# Substitutions in a minibinder against small nuclear ribonucleoprotein E

The target was small nuclear ribonucleoprotein E from Brassicaceae, one of the Sm proteins that form a ring around spliceosomal RNAs. The site centered on a strand near its C-terminus, flanked by a helix on one side and by a tryptophan-bearing strand and its adjoining loop on the other.

Target sequence: MASTKVQRIMTQPINLIFRFLQSKARIQIWLFEQKDLRIEGRITGFDEYMNLVLDEAEEVSIKKNTRKQLGEILLKGDNITLMMNT

Starting binder, 79 residues: SLAIEYLREIAEKIMAIPNPKVEVPVSELERDGEGMLYIILEVTREDGTIPDFVFFIPKKLREEIREILEEFGIPGFDN

Predicted starting complex, target first:
């Protein structure tokens, strides 16, 4: 019973991020204070604060319908509002 | 709040899908006495895999999130 609760908590947020990392999924990230720009990339690292290392990262402008290559970046977890599989 | 606008936008789009099955396994993670509210929207359709949506919302917005989820009839936000 108690271990099931701990696994469920650890499974939902961190396991999904770990699953994204293992599958090399390309994810789209919606930002906390930026409505026009989104970040896409592959997670290659993360920590307990949900800070992410993204590779092959792109900055996506919704208004301009453009993409800017960013390479490898560190994205602070406090800037993340939504993650979704593309 | 932009996070609340995002949640409402996604919920509206999901509920526009014919025969949606929405599950919201909601967890709360405390760190250093502060926490983030994690909301995962799992959407099942007749013929397809639907991506998981993971929201990271400040704990202080808990009441606003509850109101939105109740508005759309989405269970799972208790406790």

All structures were modeled, and every binding outcome is a prediction from those models, not a measurement.

In the starting model, the binder's fourth strand paired with the target through backbone hydrogen bonds, from V54 to target M83 and from F56 to target T81. The binder's first helix lay across target W30. Each mutant was compared with the parent sequence, meaning the best design up to that point.

## 1. E5S/R31K

Binder E5, in the first helix, grazed target K35, while R31, in the second strand, had no consistent partner. Computed binding went down, and the pair was dropped. The mutant could not be placed reliably on the target, and the effects of the two substitutions could not be separated.

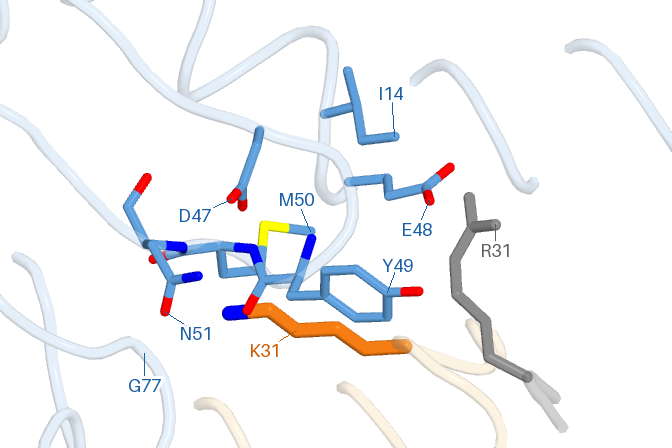
R31K overlaid on the parent's pose, with the old side chain gray, the new one orange, and target residues including D47, Y49, M50 and G77 blue. Each close-up shows one of several predicted models, with close polar atoms joined by dashes; the description keeps to bonds found in a majority of the models.

## 2. D52S

Binder D52, in the fourth strand, formed a salt bridge with target R19. Serine left computed binding about level, and the parent sequence stayed. S52 only brushed target L16, M83, M84 and N85, suggesting that the salt bridge had contributed little overall.

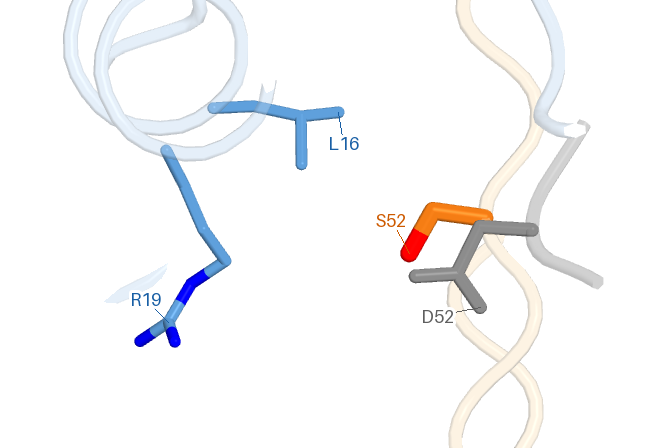
D52S beside target L16 and R19.

## 3. F53D

Binder F53, in the fourth strand, rested against target L82 and M84. Aspartate was predicted to weaken binding greatly and was rejected. No dependable model of the complex emerged. A charge facing two nonpolar side chains would probably lose its water without finding a partner.

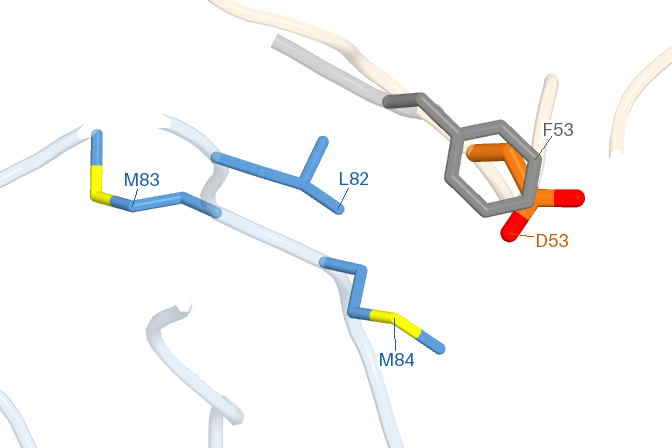
F53D overlaid on the parent's pose, with target L82, M83 and M84.

## 4. E42K

Binder E42, in the third strand, made no lasting contact with the target. The calculation was essentially indifferent to the charge reversal, so glutamate stayed. K42 also found no partner, consistent with a position outside the interface in this parent.

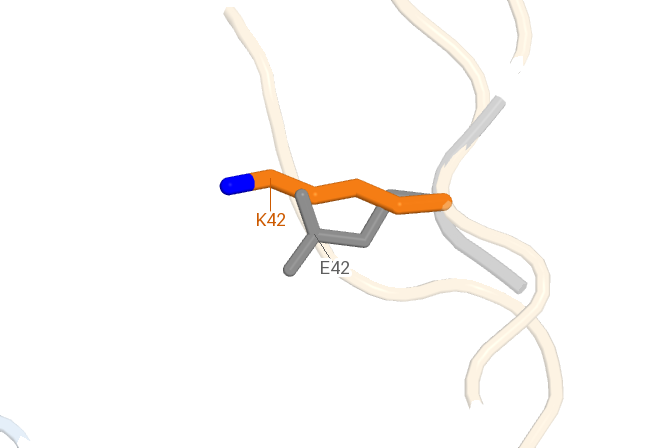
E42K, with no target residue near enough to draw.

## 5. E9Y

Binder E9, in the first helix, lightly touched target W30. The tyrosine mutant was a poorer predicted binder and was set aside. Its placement was uncertain, but a bulky, rigid ring may have been hard to fit beside the tryptophan.

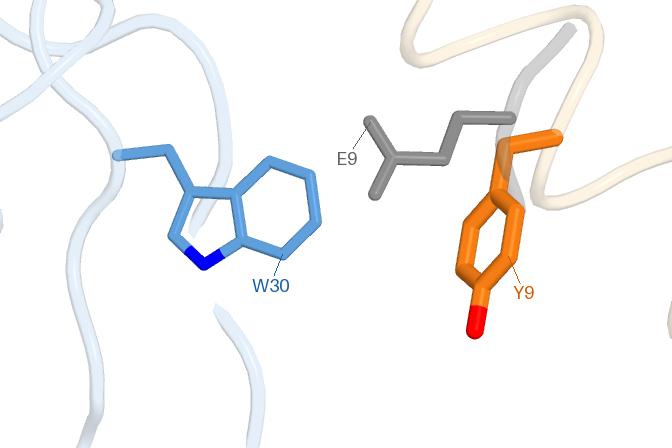
E9Y beside target W30.

## 6. Y6V

Binder Y6, in the first helix, lay against target W30 and T81. Valine was disfavored by the calculation and was not kept. The model gave no trustworthy contacts. Valine has much less reach than tyrosine and probably could not cover the same surface.

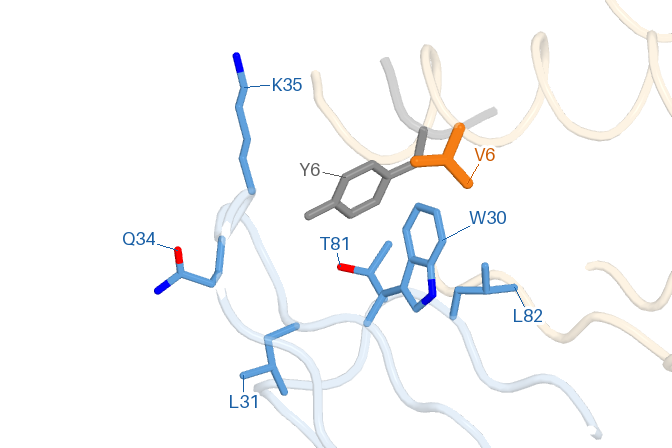
Y6V among target W30, L31, Q34, K35, T81 and L82.

## 7. Y6L

Leucine replaced the same binder tyrosine, next to target W30 and T81. Computed binding fell, and Y6 was retained. The bound arrangement was again unresolved. Together with valine, this suggested that hydrophobicity alone was insufficient, and that tyrosine's ring, hydroxyl or length mattered.

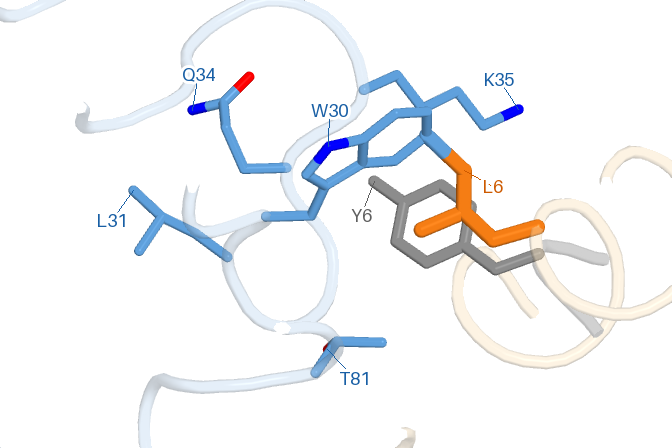
Y6L among target W30, L31, Q34, K35 and T81.

## 8. F55K

Binder F55, in the fourth strand, leaned on target L82. Lysine was predicted to destabilize the complex severely and was discarded. No reliable pose was obtained. As at binder position 53, the likely cost was trading an aromatic ring for a charge against a nonpolar surface.

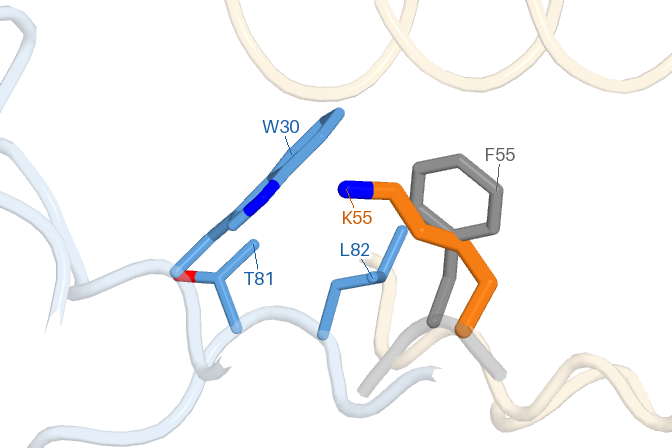
F55K with target W30, T81 and L82.

## 9. E9M

Methionine replaced binder E9, the helix residue at the edge of target W30. Predicted binding was about unchanged, and the parent sequence stood. M9 made fuller contact with the tryptophan for no evident gain. Its flexible chain may simply have fitted the space that glutamate occupied.

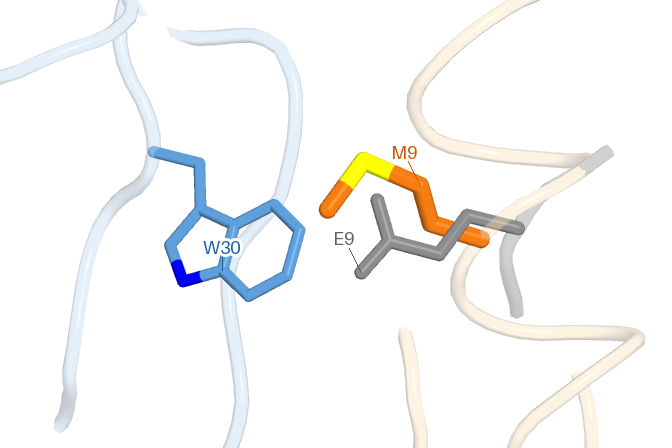
E9M beside target W30.

## 10. L29K

Binder L29, in the second strand, had a glancing contact with target I9. Lysine gave a comparable predicted binder and was not adopted. K29 had no persistent partner, so the leucine's contact appeared dispensable.

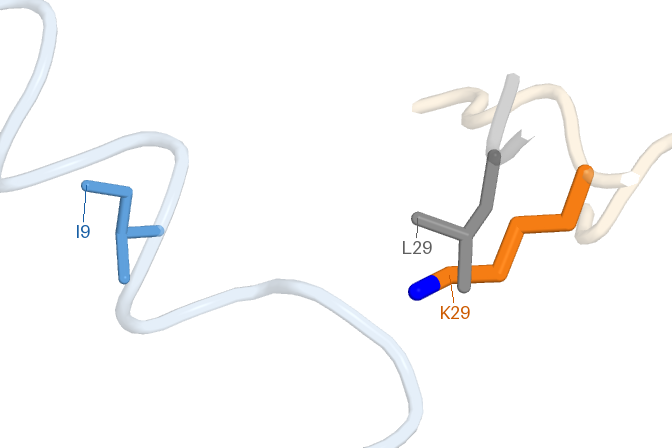
L29K near target I9.

## 11. E28M

Binder E28, also in the second strand, just reached target I9. Methionine was predicted to weaken binding, so glutamate remained. The mutant had no well-defined position on the target, and the faint original contact did not explain the loss.

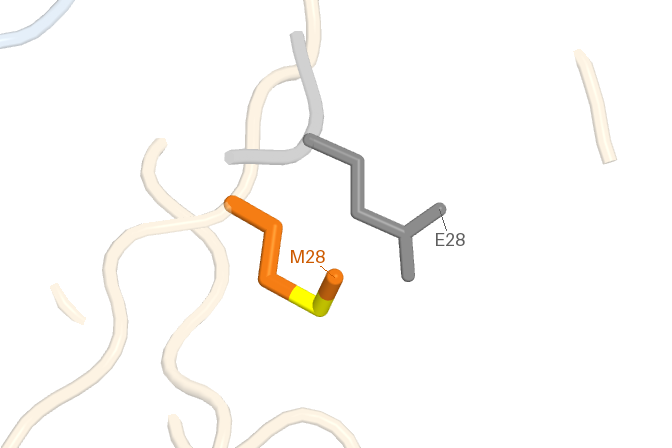
E28M, with no target residue within drawing range.

## 12. D52N

Asparagine, of similar size but uncharged, replaced binder D52, the fourth-strand partner of target R19. Computed binding held roughly steady, and the parent sequence was kept. N52 lost the salt bridge and only skimmed target M83, M84 and N85. Like serine, it implied that the charge was not essential.

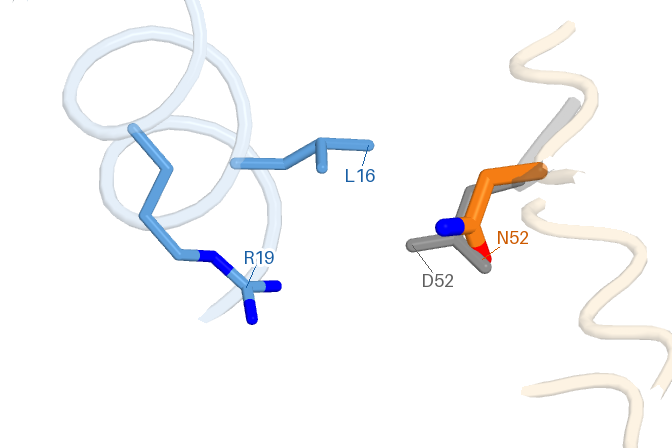
D52N beside target L16 and R19.

## 13. E9S

Serine shortened binder E9, which had marginal contact with target W30. The calculation disfavored this mutant, and it was dropped. Its contacts could not be assigned with confidence. With methionine tolerated and both tyrosine and serine disfavored, the position seemed to suit a long, flexible residue that readily forms a helix.

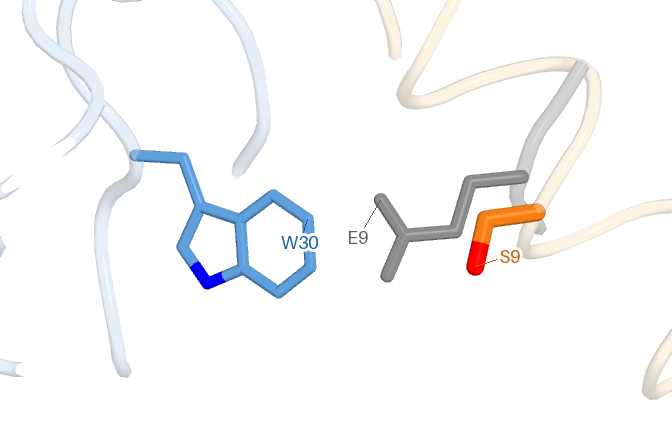
E9S beside target W30.

## 14. V54L

Binder V54, in the fourth strand, touched target L16 and paired with the backbone of target M83. Computed binding went up sharply, and V54L entered the parent sequence. L54 kept both interactions and added side-chain packing against target I17 and M83. The longer side chain probably filled nonpolar space between the target's helix and strand that valine could not reach.

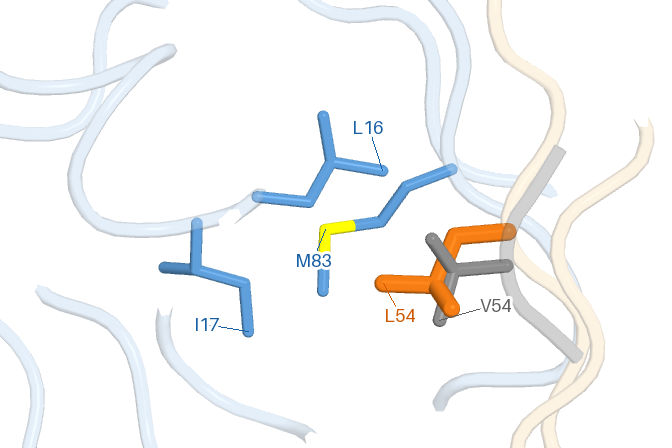
V54L with target L16, I17 and M83.

## 15. Y38S

In the V54L parent, binder Y38, in the third strand, sat against target P13 and M50. Serine was predicted to strengthen binding and was carried forward.

S38 retained only the P13 contact. Elsewhere, binder R31 gained a hydrogen bond to the backbone of target I80, and binder D32 came close to the like-charged target D78. Contacts from binder L29 to target I9 and from binder F56 to target M83 were lost. Removing the large ring may have let the binder settle differently, although these mixed changes pointed to no single cause.

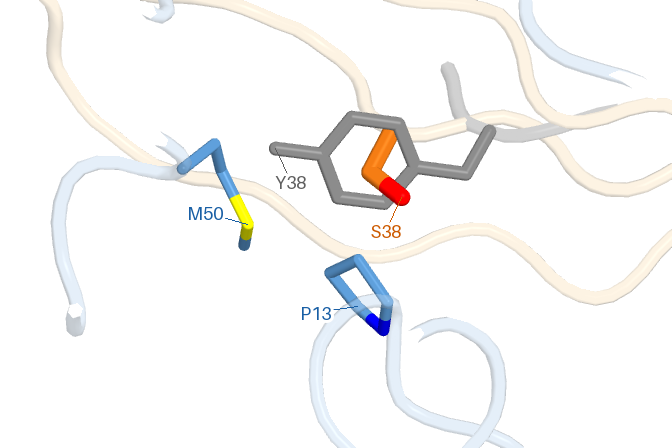
Y38S with target P13 and M50.

## 16. I10R

Binder I10, in the first helix, nestled against target W30 and L82. The arginine mutant was a far poorer predicted binder than the Y38S/V54L parent and was rejected. It yielded no credible bound pose. A long, charged side chain was probably incompatible with this hydrophobic junction.

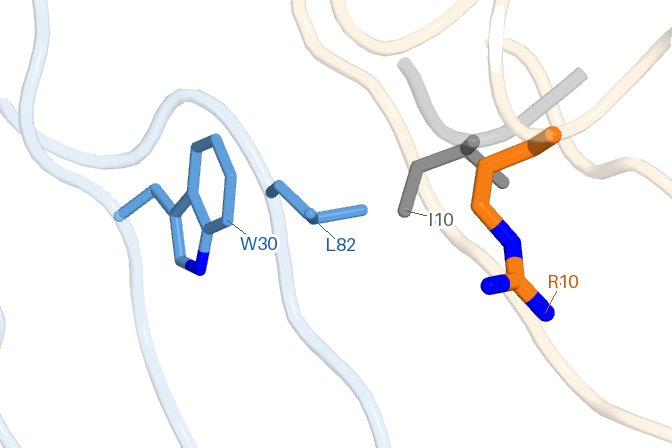
I10R with target W30 and L82.

## 17. T44D/F56N

Binder T44, in the third strand, had no regular target contact. Binder F56, in the fourth, touched target P13, M50 and I80 and paired with the backbone of T81. Computed binding dropped steeply, and neither substitution was kept.

D44 remained unengaged. N56 preserved the strand pairing and the M50 contact, and hydrogen-bonded to the backbone of target I80, but lost the packing against P13 and I80. Binder Y6 and R31 lost hydrogen bonds to the target backbone, and binder I10 left target W30. New contacts from binder R31 to target G77 and binder L54 to target M50 evidently did not compensate. Loss of the phenyl ring was a plausible cause, but no mutant separated it from T44D.

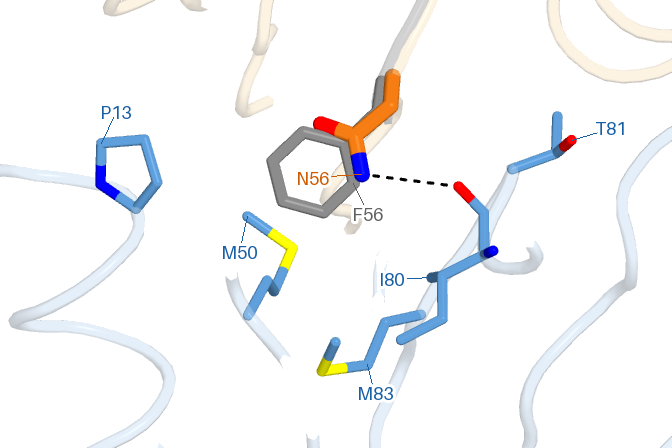
F56N among target P13, M50, I80, T81 and M83.

## 18. K13R/P51Q

Binder K13, in the first helix, had no stable target partner, and binder P51, in the fourth strand, only grazed target N85. The pair was strongly favored by the calculation and joined the parent sequence.

R13 lay against target W30, despite approaching the positively charged target R38. Q51 hydrogen-bonded to both the backbone and side chain of target N85, and the backbones of binder I50 and D52 also bonded to N85. Arginine's flat, charged group suits an aromatic ring, and replacing proline frees the backbone, which may have helped the strand engage. Either substitution, or both, could have produced the gain.

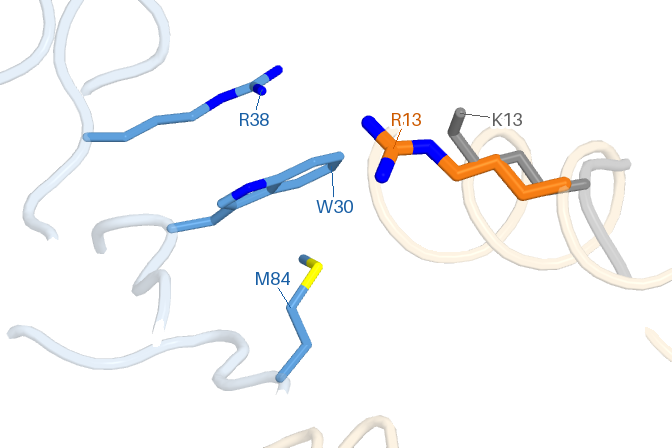
K13R with target W30, R38 and M84.

## The final design

The best design carried K13R/Y38S/P51Q/V54L. It was a far better predicted binder than the start, and its interface was modeled with confidence.

Final sequence: SLAIEYLREIAERIMAIPNPKVEVPVSELERDGEGMLSIILEVTREDGTIQDFLFFIPKKLREEIREILEEFGIPGFDN

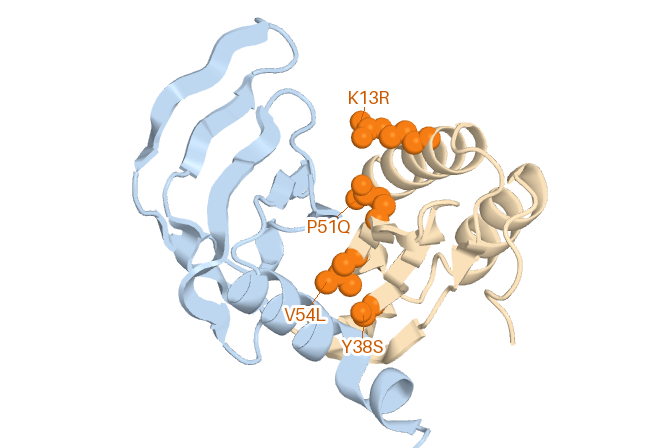
The whole final complex, with the target pale blue, the binder pale orange, and side chains that differ from the start as orange spheres.

## What this target wants from a binder

The predictions favored a hydrophobic binder strand paired with the backbone of target T81 and M83. On one face, binder F53 and F55 covered target L82, with F53 also reaching M84. On the other, binder F56 met target M50 and I80, and leucine at 54 reached further than valine toward target I17 and M83. A charge at 53 or 55 was strongly disfavored, as was T44D/F56N.

Around target W30, the calculation preferred tyrosine at binder position 6, nonpolar isoleucine at 10, and glutamate or methionine at 9. It argued against smaller aliphatic residues at 6, arginine at 10, and serine or tyrosine at 9.

Beyond this core, the predictions favored a small serine at binder position 38, facing target P13, and the combination of arginine at 13 against target W30 with glutamine at 51 bonding to target N85. Binder positions 29, 42 and 52 tolerated the substitutions tried on the starting design, although E42 formed salt bridges with target R8 and R19 in the final model and may be less free there. Sparse contact did not guarantee tolerance, since both E28M and E5S/R31K lowered computed binding.